# Substitutions in a minibinder designed against YbeY

## The starting design

The target is endoribonuclease YbeY from Actinomycetota, and the binder is a 92-residue helical miniprotein. All structures and binding effects described here are computed rather than measured.

Target sequence: MSDITVVASDERSVATELPVDLGRWAALAEAALTTEGAVGELTLTFVDDDEIAELNAEYMGKEGPTDVLSFPIDDDDAPSLPGVPTLLGDIVISASAADRQCGEHAGTYDDELALLVVHGVLHVLGHDHAEPDETALMRSRERALLEAHHWNGPVPSAFRHDHD

Starting binder: MDLENISNEELERLLEEAEEEARYVRRNYADTERDISIIFIIDRELEKIRKRYEESGGRLPRAERAAFGAVIVAALEILAGIAEGALERRRQ

Binder helix 2 supplies most of the interface. Its Phe40 lies among target Leu55, Tyr59, Phe71 and Asp90, while its Ser37, Asp43 and Arg44 make polar contacts. From helix 1, binder Arg26 hydrogen-bonds to the backbone of target Glu58, and helix 3 rests against the target loop spanning Pro79 to Pro82.

Each candidate is built on, and compared with, the template: the best design so far, initially this one.

## S37V/A74F

S37V/A74F appears strongly detrimental to predicted binding. In the template, binder Ser37 hydrogen-bonds to the backbone of target Pro72, and Ala74 of helix 3 meets target Leu81 and Pro82. The candidate cannot be placed reliably. Loss of the hydroxyl or the added bulk could be responsible.

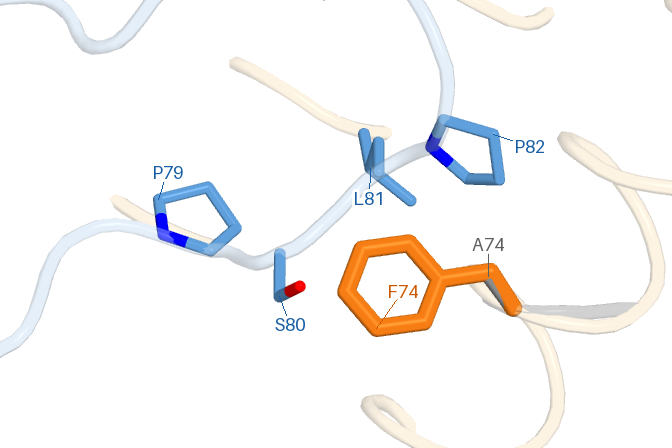
A74F overlaid on the earlier pose near target Pro79 to Pro82, with the old side chain gray, the new one orange and target residues blue. These views use one predicted model apiece and draw its polar contacts as dashes; the text counts only contacts that most of the models share.

## R34L/F40L

For the R34L/F40L variant, predicted affinity falls sharply. Both substitutions lie in helix 2, removing the arginine beside target Asp77 and the ring beside target Tyr59 and Phe71. No dependable binding mode emerges, perhaps because leucine underfills the aromatic site.

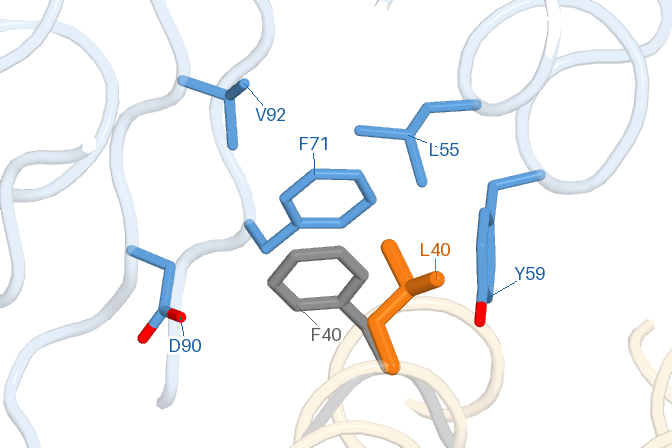
F40L overlaid on the earlier pose among target Leu55, Tyr59, Phe71 and Asp90.

## I78D

With I78D, the binder is expected to hold the target about as firmly. This helix 3 position exchanges nonpolar contact with target Pro79 and Leu81 for a hydrogen bond to the Ser80 backbone. The two may roughly offset each other, and the template is unchanged.

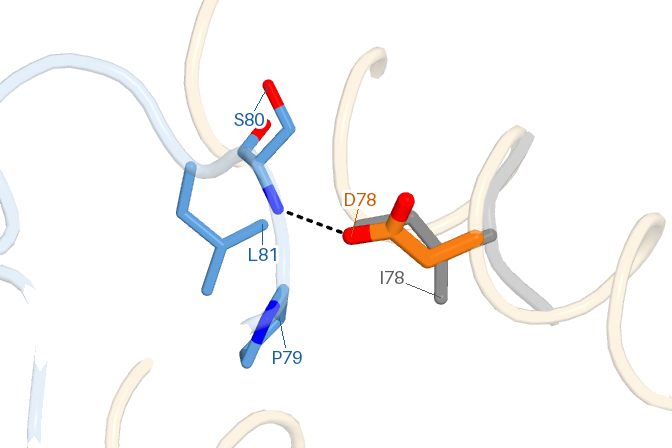
I78D beside target Pro79, Ser80 and Leu81.

## I39L/A74F

I39L/A74F is of interest because it impairs modelled binding. Binder residue 39, in helix 2, only grazes target Tyr59 in either form. Phe74 extends its contacts across target Pro79 to Pro82, but binder Arg26 loses target Glu58 and binder Ile41 loses target Leu87. The larger ring may shift the binder at the expense of contacts elsewhere.

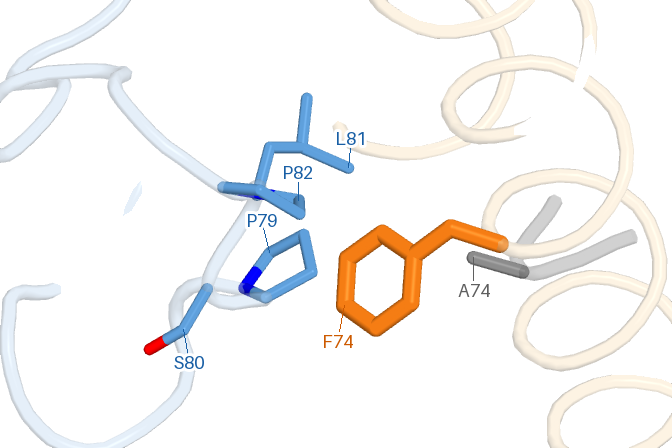
A74F against target Pro79, Ser80, Leu81 and Pro82.

## E33T

E33T appears inconsequential for predicted binding and is not retained. Both side chains touch target Pro72 from helix 2, suggesting that the negative charge contributes little here.

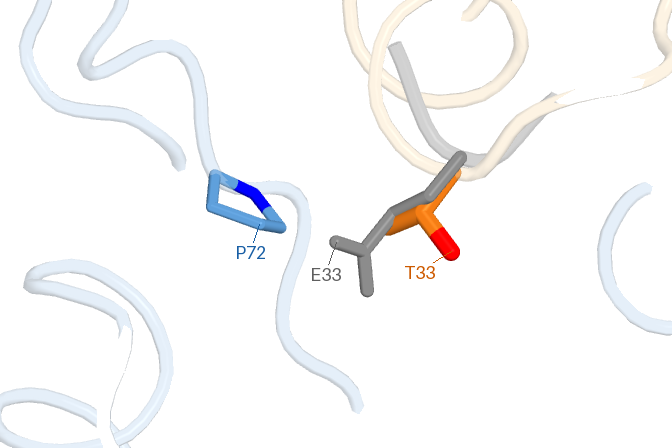
E33T next to target Pro72.

## F40L/R44M

For the F40L/R44M variant, computed affinity drops steeply. Helix 2 gives up both its ring at position 40 and the salt bridges from Arg44 to target Glu11 and Asp90, and the model finds no reliable placement. F40L is common to two such outcomes but is not tested alone.

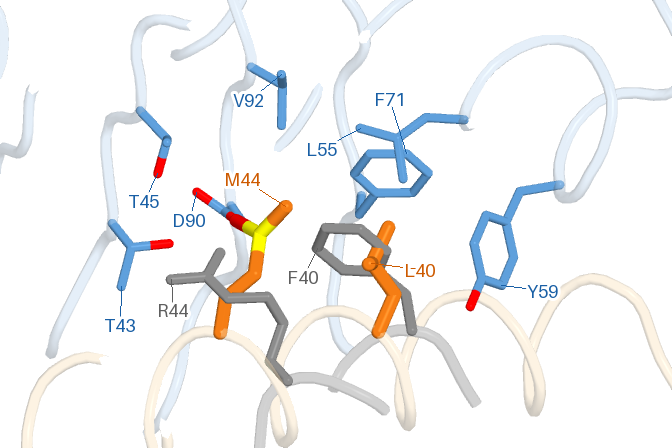
F40L/R44M near target Leu55, Tyr59, Phe71 and Asp90.

## E33M/F40Y

With E33M/F40Y, the binder is predicted to hold the target more firmly. Met33 keeps the contact with target Pro72 and also reaches Met60 and Phe71, a nonpolar patch suited to its flexible side chain. Tyr40 preserves the ring contacts and adds a hydrogen bond to target Asp90. Either could account for the gain, and both enter the template.

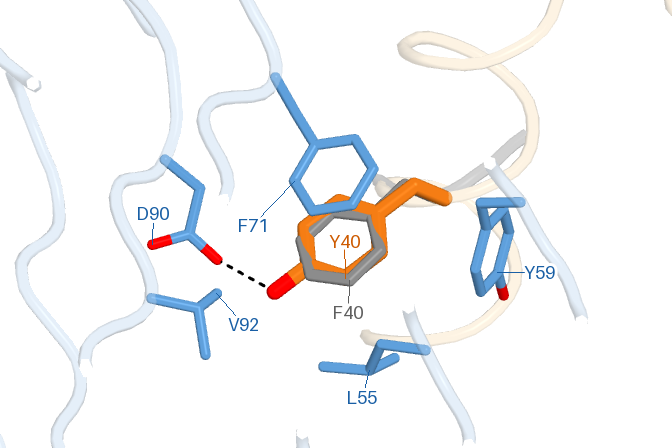
F40Y among target Leu55, Tyr59, Phe71, Asp90 and Val92.

## R27G/M33Y

R27G/M33Y merits a look, as it weakens predicted binding. Binder residue 27, in helix 1, makes no persistent target contact before or after. Tyr33 gains a hydrogen bond to the backbone of target Ser70 but loses Phe71. The rigid ring may fit less well than methionine, or glycine may destabilize helix 1.

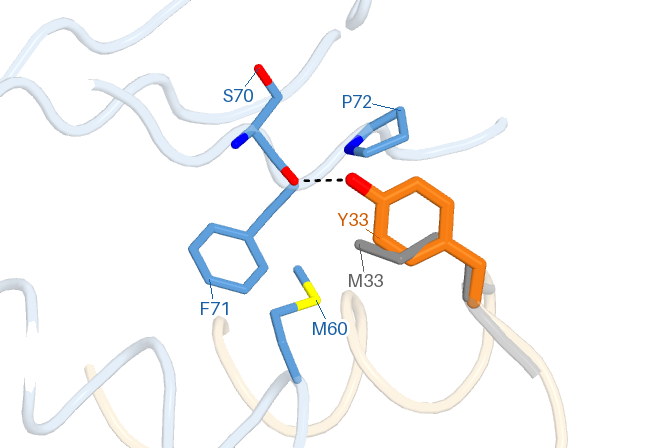
M33Y beside target Met60, Ser70, Phe71 and Pro72.

## R34E/I42L

R34E/I42L appears beneficial to modelled binding, and both substitutions are carried forward. In helix 2, Leu42 reaches target Leu81, whereas isoleucine had no lasting contact. Glu34 replaces a salt bridge to target Asp77 with a negative charge near Asp74 and Asp77, which should be unfavorable. The new nonpolar contact may outweigh this, but the contacts do not explain any benefit from Glu34.

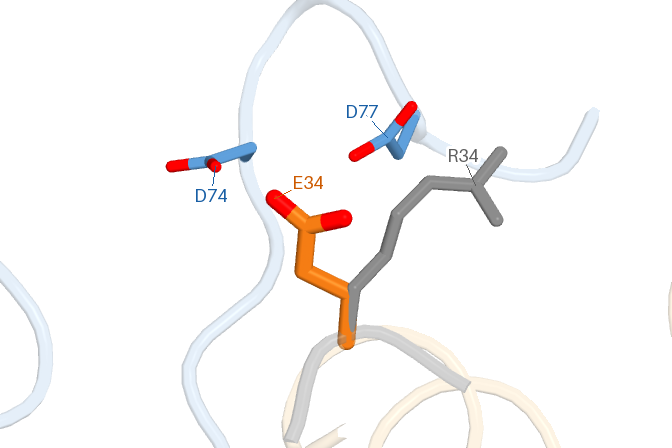
R34E near target Asp74 and Asp77.

## I36L/I41K

For the I36L/I41K variant, predicted affinity declines. Within helix 2, Leu36 still meets target Tyr59, while Lys41 keeps target Leu87 but loses Ile73. The bond from binder Tyr40 to target Asp90 also disappears, as does the contact of binder Glu45 with target Leu81. A charge among nonpolar residues is a plausible cause, although Leu36 may contribute.

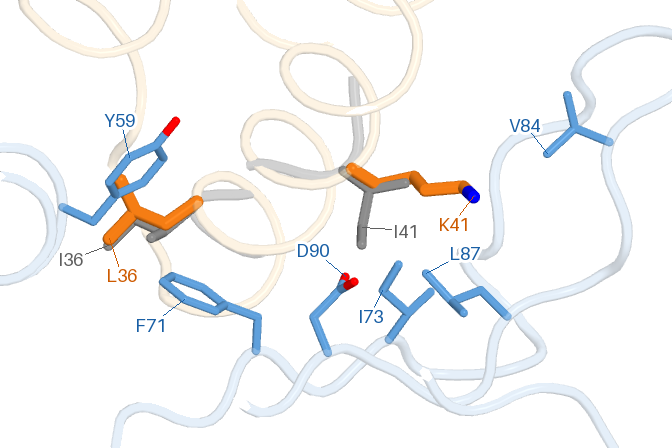
I36L/I41K with target Tyr59, Phe71, Ile73 and Leu87.

## I36A/A74Y

With I36A/A74Y, the binder is expected to hold the target far less firmly. Ala36 scarcely reaches target Tyr59, and Tyr74 meets target Leu81 in place of Pro82. Binder Arg26, Met33 and Ile38 each lose an interaction. Too little volume at one site and too much at the other may unsettle the interface.

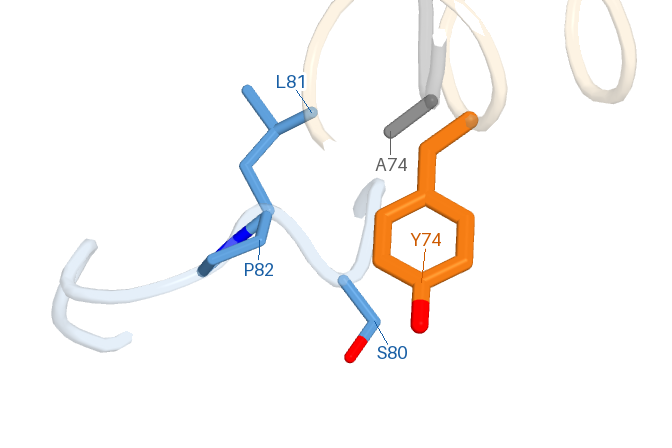
A74Y against target Ser80, Leu81 and Pro82.

## Y40R/L42Y

Y40R/L42Y is notable for greatly impairing predicted binding. Arg40 forms a salt bridge with target Asp90 and still lies against Tyr59 and Phe71. Tyr42 keeps target Leu81, although binder Glu45 loses it. The contacts alone do not explain so large a fall, but charge pairing may be a poor replacement for a ring at position 40.

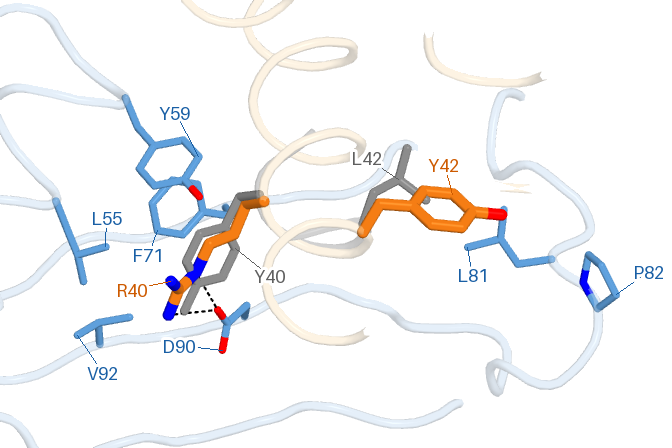
Y40R/L42Y with target Tyr59, Phe71, Leu81 and Asp90.

## E34K/L42R

E34K/L42R appears highly detrimental to computed binding. Lys34 removes the like-charge pairing and touches target Asp74, but Arg42 loses target Leu81. Binder Ile38 and Glu45 also come away from target Pro79, Leu81 and Val84. Nonpolar contact with this loop seems to matter more than charge matching at position 34.

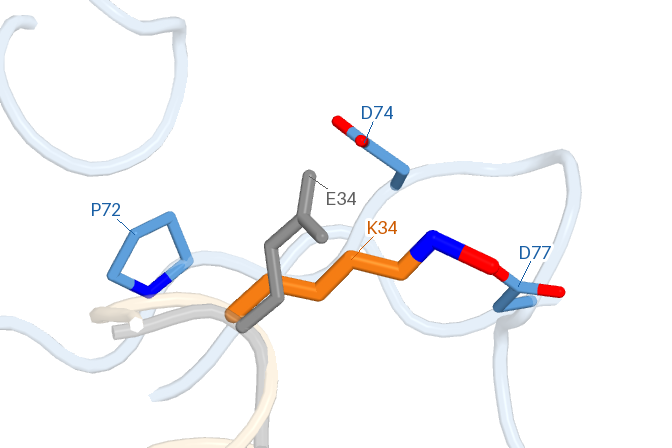
E34K near target Pro72, Asp74 and Asp77.

## S37G

For the S37G variant, predicted affinity falls substantially. Glycine loses the hydrogen bond to the backbone of target Pro72 and only brushes Pro72 and Ile73. Neither it nor binder Met33 retains target Phe71. This single substitution shows the importance of serine, probably as a small hydrogen-bonding anchor, though glycine may also loosen the helix.

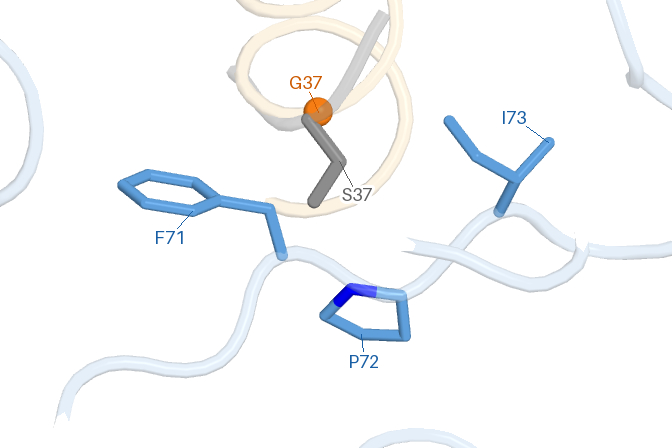
S37G beside target Phe71, Pro72 and Ile73.

## I38A/I78L

With I38A/I78L, the binder is modelled as holding the target less firmly. Ala38, in helix 2, loses target Asp77 and Pro79, whereas Leu78 keeps the contacts of isoleucine. Binder Arg44 also loses its salt bridge to target Glu11, and binder Ala70 leaves target Pro82. Since position 78 tolerates even aspartate, the truncation at 38 is the likelier cause.

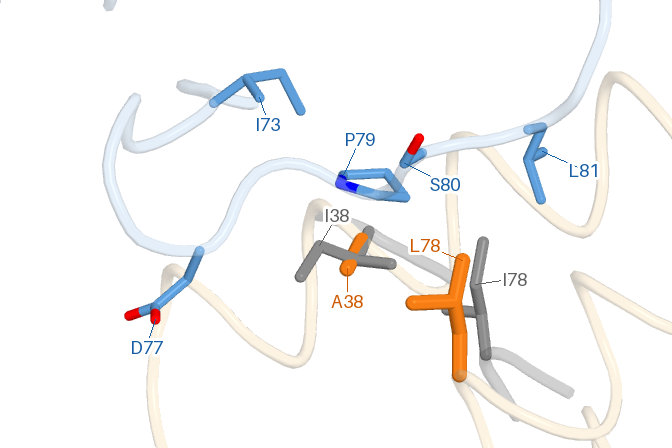
I38A/I78L near target Asp77, Pro79 and Leu81.

## I36Q

I36Q deserves attention because it severely weakens predicted binding. Glutamine still touches target Tyr59, while binder Met33 shifts from target Phe71 to Pro72. These modest changes do not explain the size of the loss, which may reflect the cost of placing a polar amide against an aromatic surface.

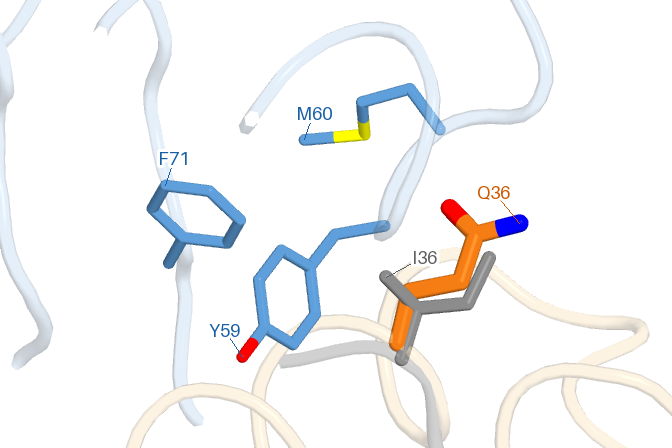
I36Q with target Tyr59, Met60 and Phe71.

## I36V/I78E

I36V/I78E appears neutral for predicted binding, so the template stands. Val36, nonpolar and β-branched like isoleucine, maintains contact with target Tyr59. Glu78 keeps target Pro79 and, like aspartate, hydrogen-bonds to the Ser80 backbone. It releases target Leu81, which binder Ala74 now touches.

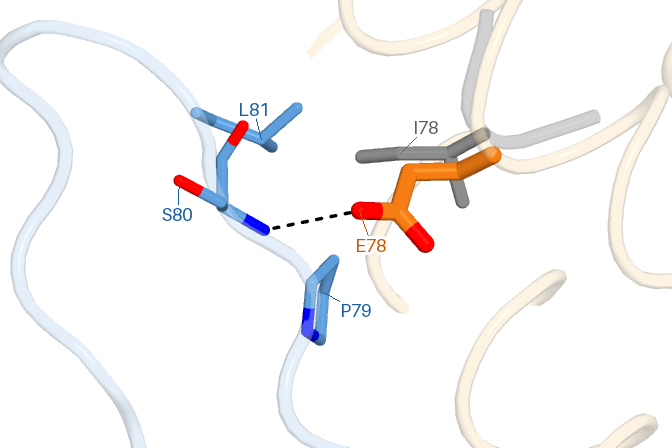
I78E beside target Pro79, Ser80 and Leu81.

## I41M

For the I41M variant, predicted affinity rises, and the substitution is kept. Methionine retains target Ile73 and Leu87 and extends to Pro79 and Leu81. Binder Met33 gains target Pro72 and binder Ile36 gains target Phe71, although Tyr40 loses its hydrogen bond to target Asp90. A long, flexible, uncharged side chain probably fills this nonpolar site better than isoleucine or lysine.

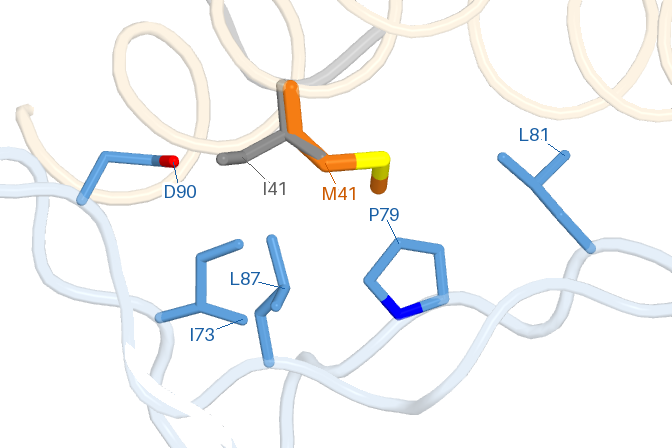
I41M among target Ile73, Pro79, Leu81 and Leu87.

## The final design and the target's preferences

The best design carries E33M/R34E/F40Y/I41M/I42L. Its interface is modelled with confidence, and its predicted binding is far better than that of the starting design.

Final binder: MDLENISNEELERLLEEAEEEARYVRRNYADTMEDISIIYMLDRELEKIRKRYEESGGRLPRAERAAFGAVIVAALEILAGIAEGALERRRQ

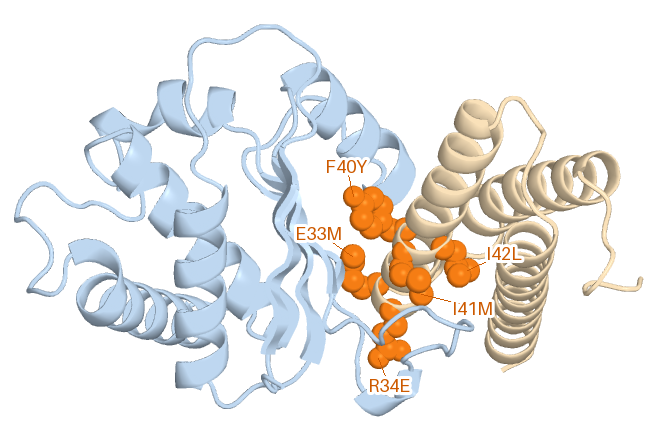
The final complex, with the target pale blue, the binder pale orange and side chains that differ from the start as orange spheres.

The predictions favor an interface carried by binder helix 2. Against target Tyr59 and Phe71, they favor an aromatic ring at binder position 40 and isoleucine or valine at 36. Serine at 37 anchors the helix to the backbone of target Pro72, with methionine at 33 covering the adjacent nonpolar patch. Toward target Pro79 and Leu81, they favor Met41, Leu42 and Ile38 in the binder. Binder Arg26, Asp43 and Arg44 supply polar contacts throughout the start and final designs, although their individual contributions are not isolated.

Binder position 78 accepts acidic side chains, and the best charge at 34 remains unresolved. The clearest substitutions to avoid are glycine at 37 and glutamine at 36. Paired substitutions also argue, less directly, against large rings at 74, leucine or arginine at 40, positive charges at 41 or 42, and alanine at 36 or 38.